Target, a DUF1934 domain-containing protein from Prevotellamassilia: MKKIKIESSLLTHTEHGEERIENQTEGHCEVGEHGVRLTFDELEENRHTVWVIADGLAECRRSGDVTSRFVFVPQRMLEAPYVIHGQTLPMQLYTHALSLKLSPKGGRCEIRYTLLQGGQAVADNHLELRFTFL
Starting binder, a nanobody (VHH) of 114 residues: QVQLQESGGGLVQAGGSLRLSCAASGSSISNQIVGWYRQAPGKQREFVAISRGRVTNYAGSVKGRFTISRDNAKNTVYLQMNSLEPEDTAVYYCNVIVGGRSYWGQGTQVTVSA

Backbone model:
């Protein structure tokens, strides 16, 4: 388990316009036979995040004020529920593309996906995660 | 830091209407999950309404009577409450989720008299 710097950039498009959200924090990376596990906290956001990323599959679990589990499989629509103060908000996500590129110094993950609620698209997202071994 | 400020509460007779407002500052609400919750004396805070984009969900007890909406230009969330009943008496709280973190206002009192 190695200490890392994590940088994220989310470009989100909705009916209300476009927004870019960028974050930087520190966390830990475990390099496995088939991928990586990234773990980090964003204390200002009261959020704990675990990414498991492999070729063709990514999972993001978030906990804190909101609990969610997003599973990304290219060309698949999967359930992605949010739990907010005891209330489940049923969401789905459709993954257009997922890539993971690793190097001796860290890695980069890019995910393009659509969030849906009640079967209707509510956001088109482009997420980039970069992590660098410290 | 996200700050939320509710207004529009008050005393109303049963069958009446009120519109609550929640002005947000420190972050845009246009792409965020927003909601309303309420707490009656001696009870736990309970869900009333939640919204993201055009999709809404309501507690069964208020469905058809309450409407959540927003004005992104004013960065403000609304709760239109119609056909009010004494059981709707509570402190109403605005909630916004920003970056996975929940932010709450101080609440506004709604009192429905028979």
């Amino acid at each position: 388990m190695k200490k890392i710097k994590i940088e994220s950039s989310l470009l989100t498009h909705t009916e209300h316009g476009e927004e870019r959200i960028e974050n930087q924090t520190e966390g830990h990376c475990e390099v496995g036979e088939h991928g990586v596990r990234l773990t980090f906290d964003e204390l200002e956001e009261n959020r704990h995040t675990v990414w498991v990323i492999a070729d063709g599959l990514a999972e993001c679990r978030r906990s804190g004020d909101v609990t969610s589990r997003f599973v990304f499989v290219p060309q698949r629509m999967l359930e992605a529920p949010y739990v907010i103060h005891g209330q489940t908000l049923p969401m789905q996500l459709y993954t257009h593309a997922l890539s993971l590129k690793l190097s001796p110094k860290g890695g980069r993950c890019e995910i393009r996906y659509t969030l849906l609620q009640g079967g209707q698209a509510v956001a088109d997202n482009h997420l980039e995660l970069r992590f660098t071994f410290l | 830091q996200v700050q939320l400020q509710e207004s529009g509460g008050g005393l109303v007779q049963a069958g009446g209407s009120l519109r609550l407002s929640c002005a947000a500052s420190g972050s845009s609400i246009s792409n965020q999950i927003v909601g309303w919750y309420r707490q009656a004396p001696g009870k736990q805070r309970e869900f009333v309404a939640i919204s993201r984009g055009r999709v809404t969900n309501y507690a069964g007890s208020v469905k058809g009577r309450f409407t959540i909406s927003r004005d992104n230009a004013k960065n403000t969330v609304y709760l239109q409450m119609n056909s009010l009943e004494p059981e709707d008496t509570a402190v109403y709280y605005c909630n916004v989720i920003v970056g996975g973190r929940s932010y709450w206002g101080q609440g506004t009192q709604v009192t429905v008299s028979a």

Every structure and every outcome described here came from computation; nothing was measured at the bench. Residues were numbered sequentially along each chain, not by an antibody scheme.

The site lay mostly on strands of the target, among them Glu19, Ile21, Tyr82, Ile84, Leu89, Met91, Gln117, Gln120 and Val122. Loops added Thr14, His16, Asp65, Val66, His85 and Pro90, and a helix added Glu44 and Glu45. The patch therefore offered oily and aromatic surface, polar side chains and several negative charges. The model could not place the starting binder on the target reliably, so its contacts were unknown. Each variant was compared with the working design, meaning the best design up to that point.

The first variant carried R54Q/Y103W, one mutation in CDR2 and one in CDR3. It was expected to be a weaker binder than the starting design, which stayed the working design. R54Q replaced a long, positively charged side chain with a shorter neutral one, while Y103W exchanged one aromatic residue for a larger one. Neither version had a dependable placement, so no contacts explained the result, and the two mutations could not be separated.

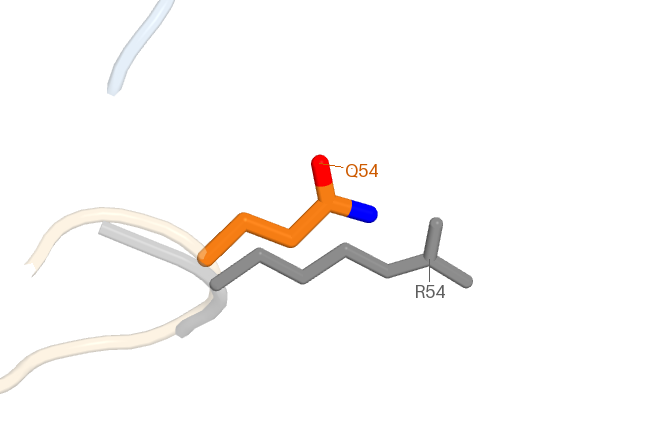
R54Q in close-up, with the old side chain in gray and the new one in orange; the target's residues are colored blue in these views, but none is close enough to be drawn here. Only one of the repeated predictions is pictured each time, with dashes for its possible hydrogen bonds; the text goes by what most predictions agree on, which may be fewer bonds.

The next variant carried V55A/R101S, again pairing CDR2 with CDR3. Weaker binding was expected, and the working design did not change. V55A trimmed an oily side chain, and R101S removed a positive charge along with most of the side chain's length. Either loss could have mattered, but without a trustworthy placement the contacts could not show which did.

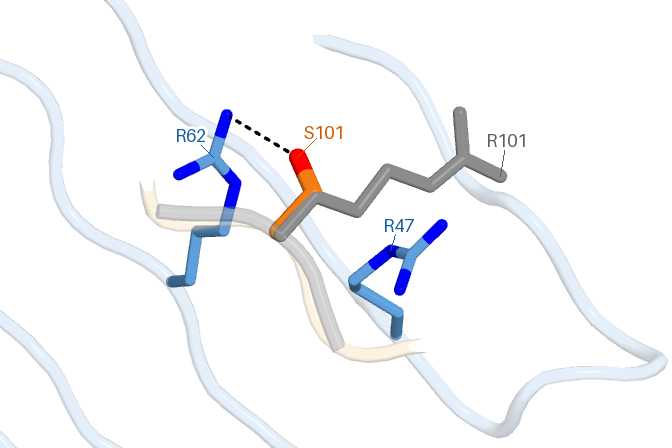
R101S in close-up, with target residues Arg47 and Arg62 drawn.

G99F was then tested alone, placing a large aromatic ring in CDR3 where glycine had no side chain. This variant, too, was expected to be a weaker binder, and it was not carried forward. The position of the ring relative to the target remained uncertain, so the contacts gave no reason for the loss.

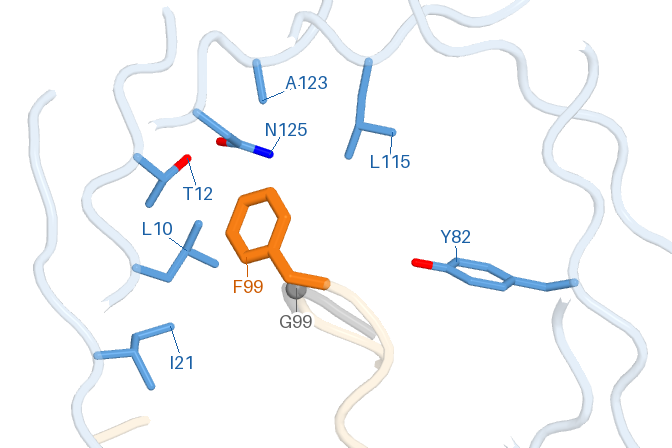
G99F in close-up, with target residues including Ile21, Tyr82 and Leu115 drawn.

I33L was a subtle mutation in CDR1, exchanging two oily side chains of the same size but different branching. The prediction was for weaker binding, so Ile33 was kept. Oiliness was almost unchanged, which leaves side-chain shape as a possible cause, though no reliable contacts were available to support that.

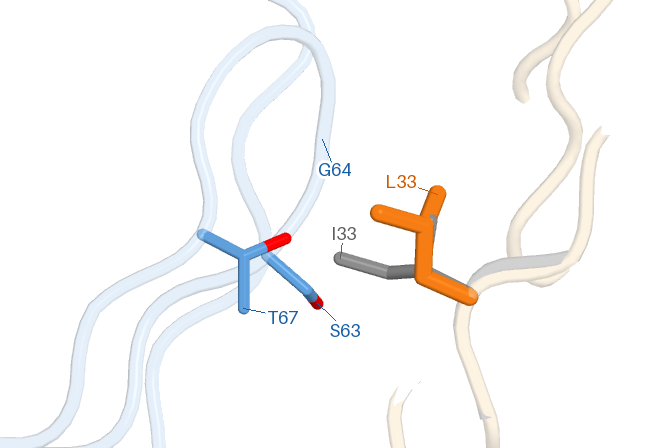
I33L in close-up, with target residues Ser63, Gly64 and Thr67 drawn.

R101Y returned to position 101 in CDR3, this time with an aromatic replacement. The variant was expected to bind more weakly than the working design, which still had the starting sequence. Like R101S before it, R101Y removed a positive charge. That shared loss may have been unfavorable near a target patch with several glutamates, but the contacts themselves were unresolved.

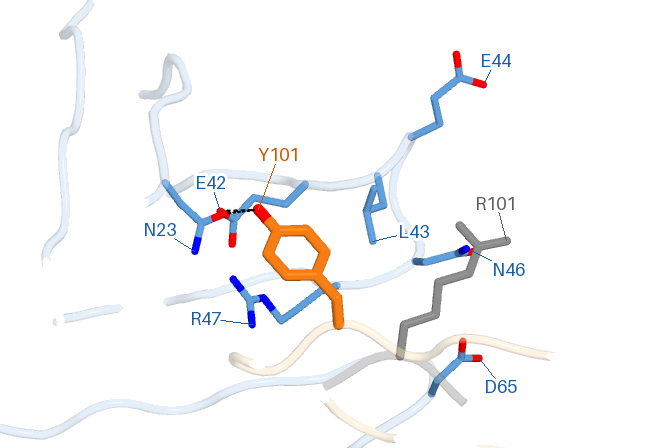
R101Y in close-up, with target residues including Glu42, Glu44 and Asp65 drawn.

Q32R/G99R put one new arginine in CDR1 and another in CDR3. The variant was expected to be a stronger binder than the starting design, and it became the working design. The old contacts at both positions were unknown. In the new model, Arg32 and Arg99 each formed a salt bridge with the target's Glu19, and Arg99 also rested against Ile21. Positive charge probably suited this acidic spot, but the pair was tested together, so neither mutation could be credited alone.

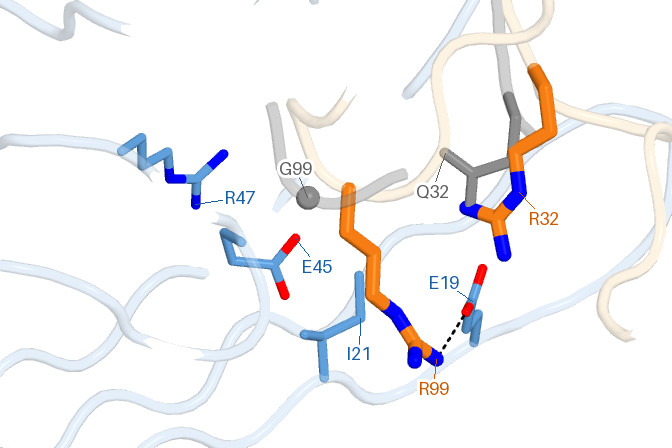
G99R and Q32R in close-up, with target residues Glu19, Ile21, Glu45 and Arg47 drawn.

S102H, in CDR3, was built on that arginine-bearing design. Much weaker binding was expected, and Ser102 was retained. Before the mutation, the backbone of Ser102 hydrogen-bonded to the target's Asp65, its side chain hydrogen-bonded to His85, and the residue sat closely against Asp65. With His102, the model no longer gave a reliable placement. The larger ring may not have fitted where the small serine had been.

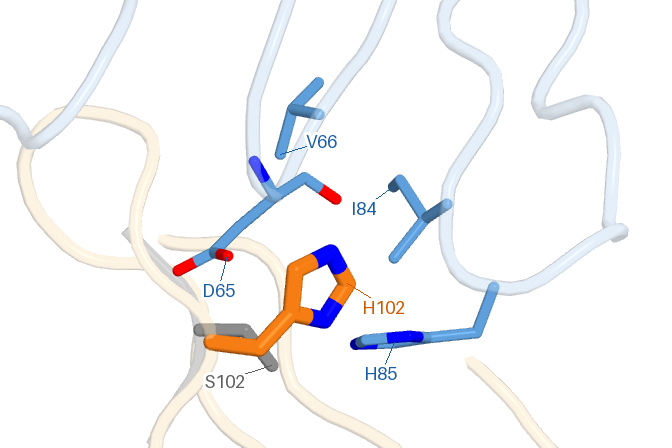
S102H in close-up, with target residues Asp65, Val66, Ile84 and His85 drawn.

N31S shortened a polar side chain in CDR1. Predicted binding was about the same, and the working design was left as it was. Asn31 had hydrogen-bonded to the target's Thr14 and lain against Thr14 and His16. Ser31 made only slight contact with His16 and Glu19, but the backbone of neighboring Ser30 gained a hydrogen bond to His16. That gain may have offset part of the loss.

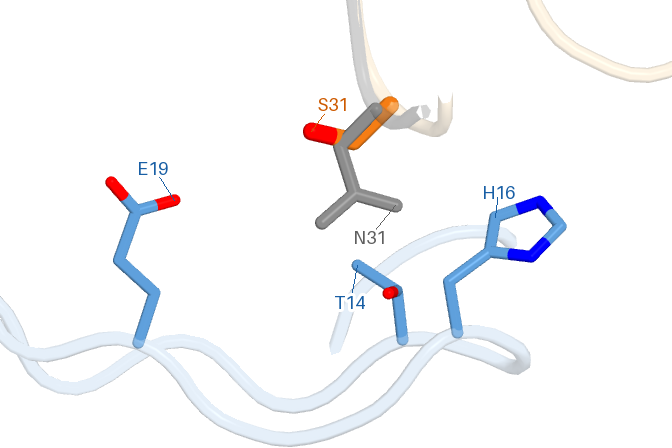
N31S in close-up, with target residues Thr14, His16 and Glu19 drawn.

R54Q now appeared alone in CDR2, on the design carrying Arg32 and Arg99. The variant was expected to be a far weaker binder, so Arg54 stayed. In the working design, Arg54 had made only a glancing contact with the target's Gln120, and no dependable placement was found for Gln54. The mutation cost both length and positive charge, but so slight an earlier contact did not account for so large a predicted loss.

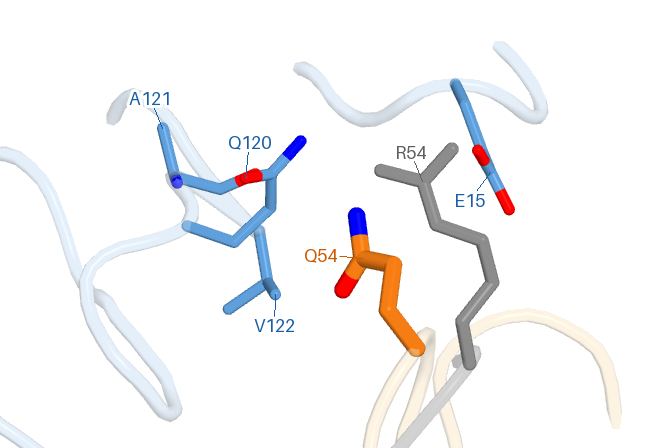
R54Q in close-up, with target residues Glu15, Gln120, Ala121 and Val122 drawn.

R52F, also in CDR2, replaced a charged side chain with an aromatic one. It was expected to make a stronger binder, and the mutation was carried forward. Arg52 had lain against the target's Gln117. Phe52 instead met Tyr82, Leu89 and Met91, while its backbone hydrogen-bonded to Gln117, as did the backbone of Arg54. Asn31 lost its contact with His16. An oily ring probably suited this largely nonpolar group better than a charged chain did.

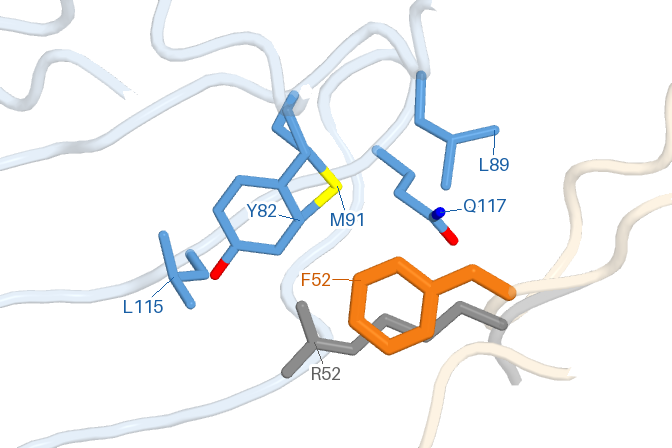
R52F in close-up, with target residues Tyr82, Leu89, Met91, Leu115 and Gln117 drawn.

N95G removed a polar side chain at the start of CDR3. The variant was expected to be a weaker binder than the new working design and was not kept. Asn95 had made only a slight contact with the target's His85, and Gly95 made no lasting one. Elsewhere, Asn57 gained a hydrogen bond to Gln87. The small loss at position 95 explained little, and the gain at Asn57 evidently did not make up for the mutation in the prediction.

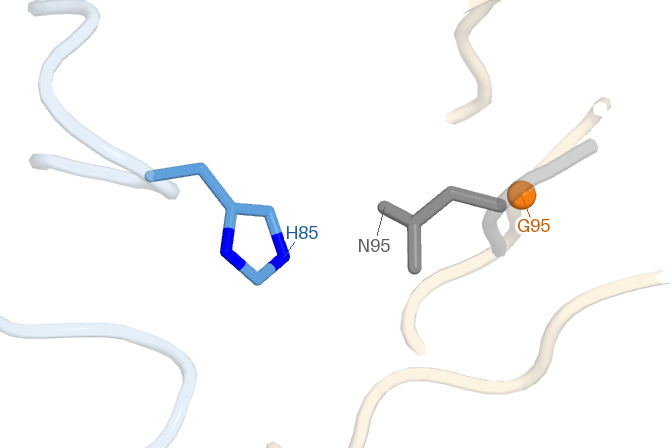
N95G in close-up, with target residue His85 drawn.

S102L tested an oily side chain at position 102 in CDR3. Predicted binding was much weaker, and Ser102 was kept again. Leu102 preserved the backbone hydrogen bond to the target's Asp65 and the close contact there, and it added contact with Ile84. It lost the side-chain hydrogen bond to His85, which leucine cannot make. The backbones of Phe52 and Arg54 also lost their hydrogen bonds to Gln117, although Tyr37 gained one to the backbone of Ile84 and Phe52 reached Val122. Leucine, like histidine, is larger than serine, so limited room may have contributed to both results.

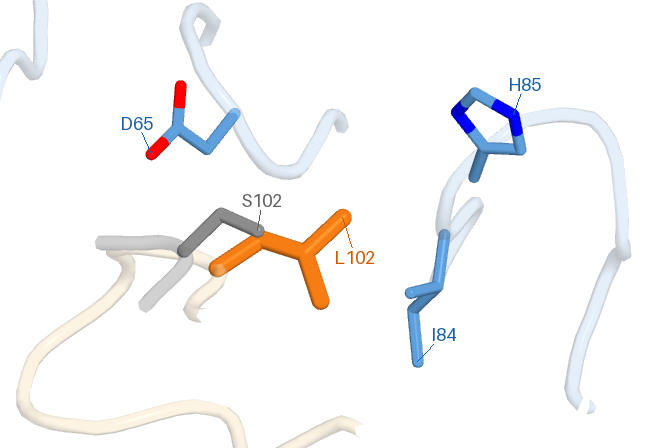
S102L in close-up, with target residues Asp65, Ile84 and His85 drawn.

G53F placed a second aromatic residue in CDR2, beside Phe52. This variant was expected to be a much stronger binder, and it became the working design. Gly53 had only brushed the target's Gln117, whereas Phe53 lay against Thr14 and Val122. Arg54 also came against Val122, and Val55 gained contact with Pro90 and a backbone hydrogen bond to Gln117. The added oily surface probably helped, both directly and through closer contact by its neighbors.

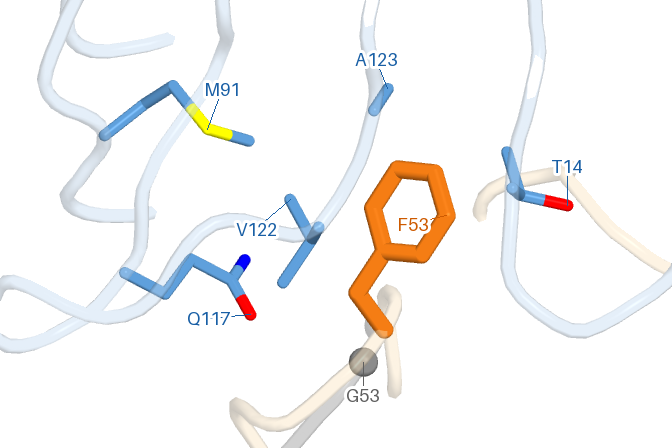
G53F in close-up, with target residues Thr14, Met91, Gln117, Val122 and Ala123 drawn.

S28T made a small change in CDR1, adding a methyl group while keeping the hydroxyl. No real change in binding was expected, and Ser28 remained. Neither side chain had a lasting contact with the target, which fits the flat result.

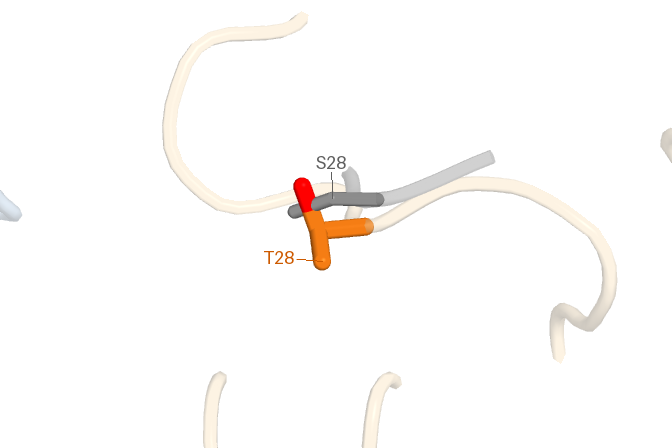
S28T in close-up, with no target residue close enough to be drawn.

R32E reversed the charge at position 32 in CDR1. Its predicted binding was about equal to that of the working design, which kept Arg32. The salt bridge between Arg32 and the target's Glu19 disappeared, and Glu32 made no lasting contact. In this design, the salt bridge apparently contributed little to predicted strength.

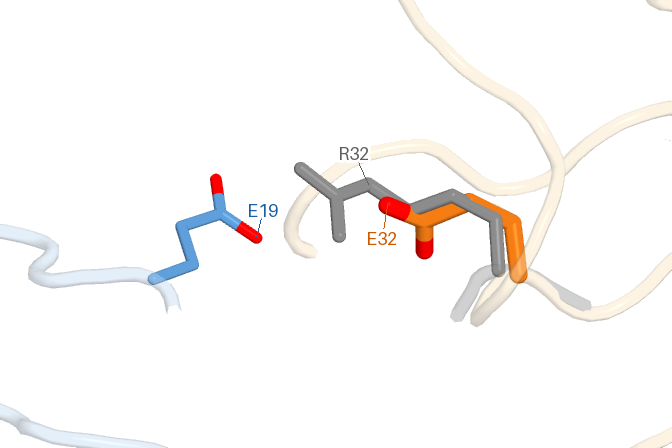
R32E in close-up, with target residue Glu19 drawn.

The best design overall carried Q32R/G99R/R52F/G53F and was expected to be a far stronger binder than the start. Its modelled placement was confident.
Best design: QVQLQESGGGLVQAGGSLRLSCAASGSSISNRIVGWYRQAPGKQREFVAISFFRVTNYAGSVKGRFTISRDNAKNTVYLQMNSLEPEDTAVYYCNVIVRGRSYWGQGTQVTVSA

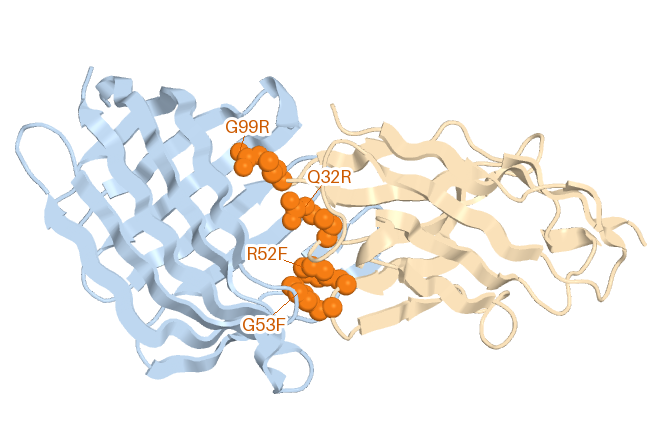
The whole complex of the best design, with the target in pale blue, the binder in pale orange and the side chains that differ from the start shown as orange spheres.

For this target, the predictions favor aromatic, oily side chains at positions 52 and 53. Phe52 covered Tyr82, Leu89 and Met91, while Phe53 met Thr14 and Val122. Beside them, Arg54 should stay: in the best model it hydrogen-bonded to Gln117 and Gln120, and glutamine was unfavorable there both alone and in a pair.

In CDR3, a long, positively charged side chain appears to suit position 99. Arg99 formed a salt bridge with Glu45 in the best model, whereas phenylalanine did poorly in the starting design. Still, G99R was never tested without Q32R. The R32E result suggests that charge at position 32 matters little, at least in the best design. Arg101 also looks worth keeping, since it reached Glu44 and Glu45 and both replacements did worse, though one was paired with V55A.

Position 102 favors small, polar serine, which bonded to Asp65 and His85; larger histidine and leucine are best avoided. Ile33, which lay against Ile84 and Leu89, was preferred over leucine, and Asn95 over glycine, though the contacts explained neither preference fully. Positions 28 and 31 tolerated the small polar changes tried, so they offer less leverage than the aromatic pair in CDR2.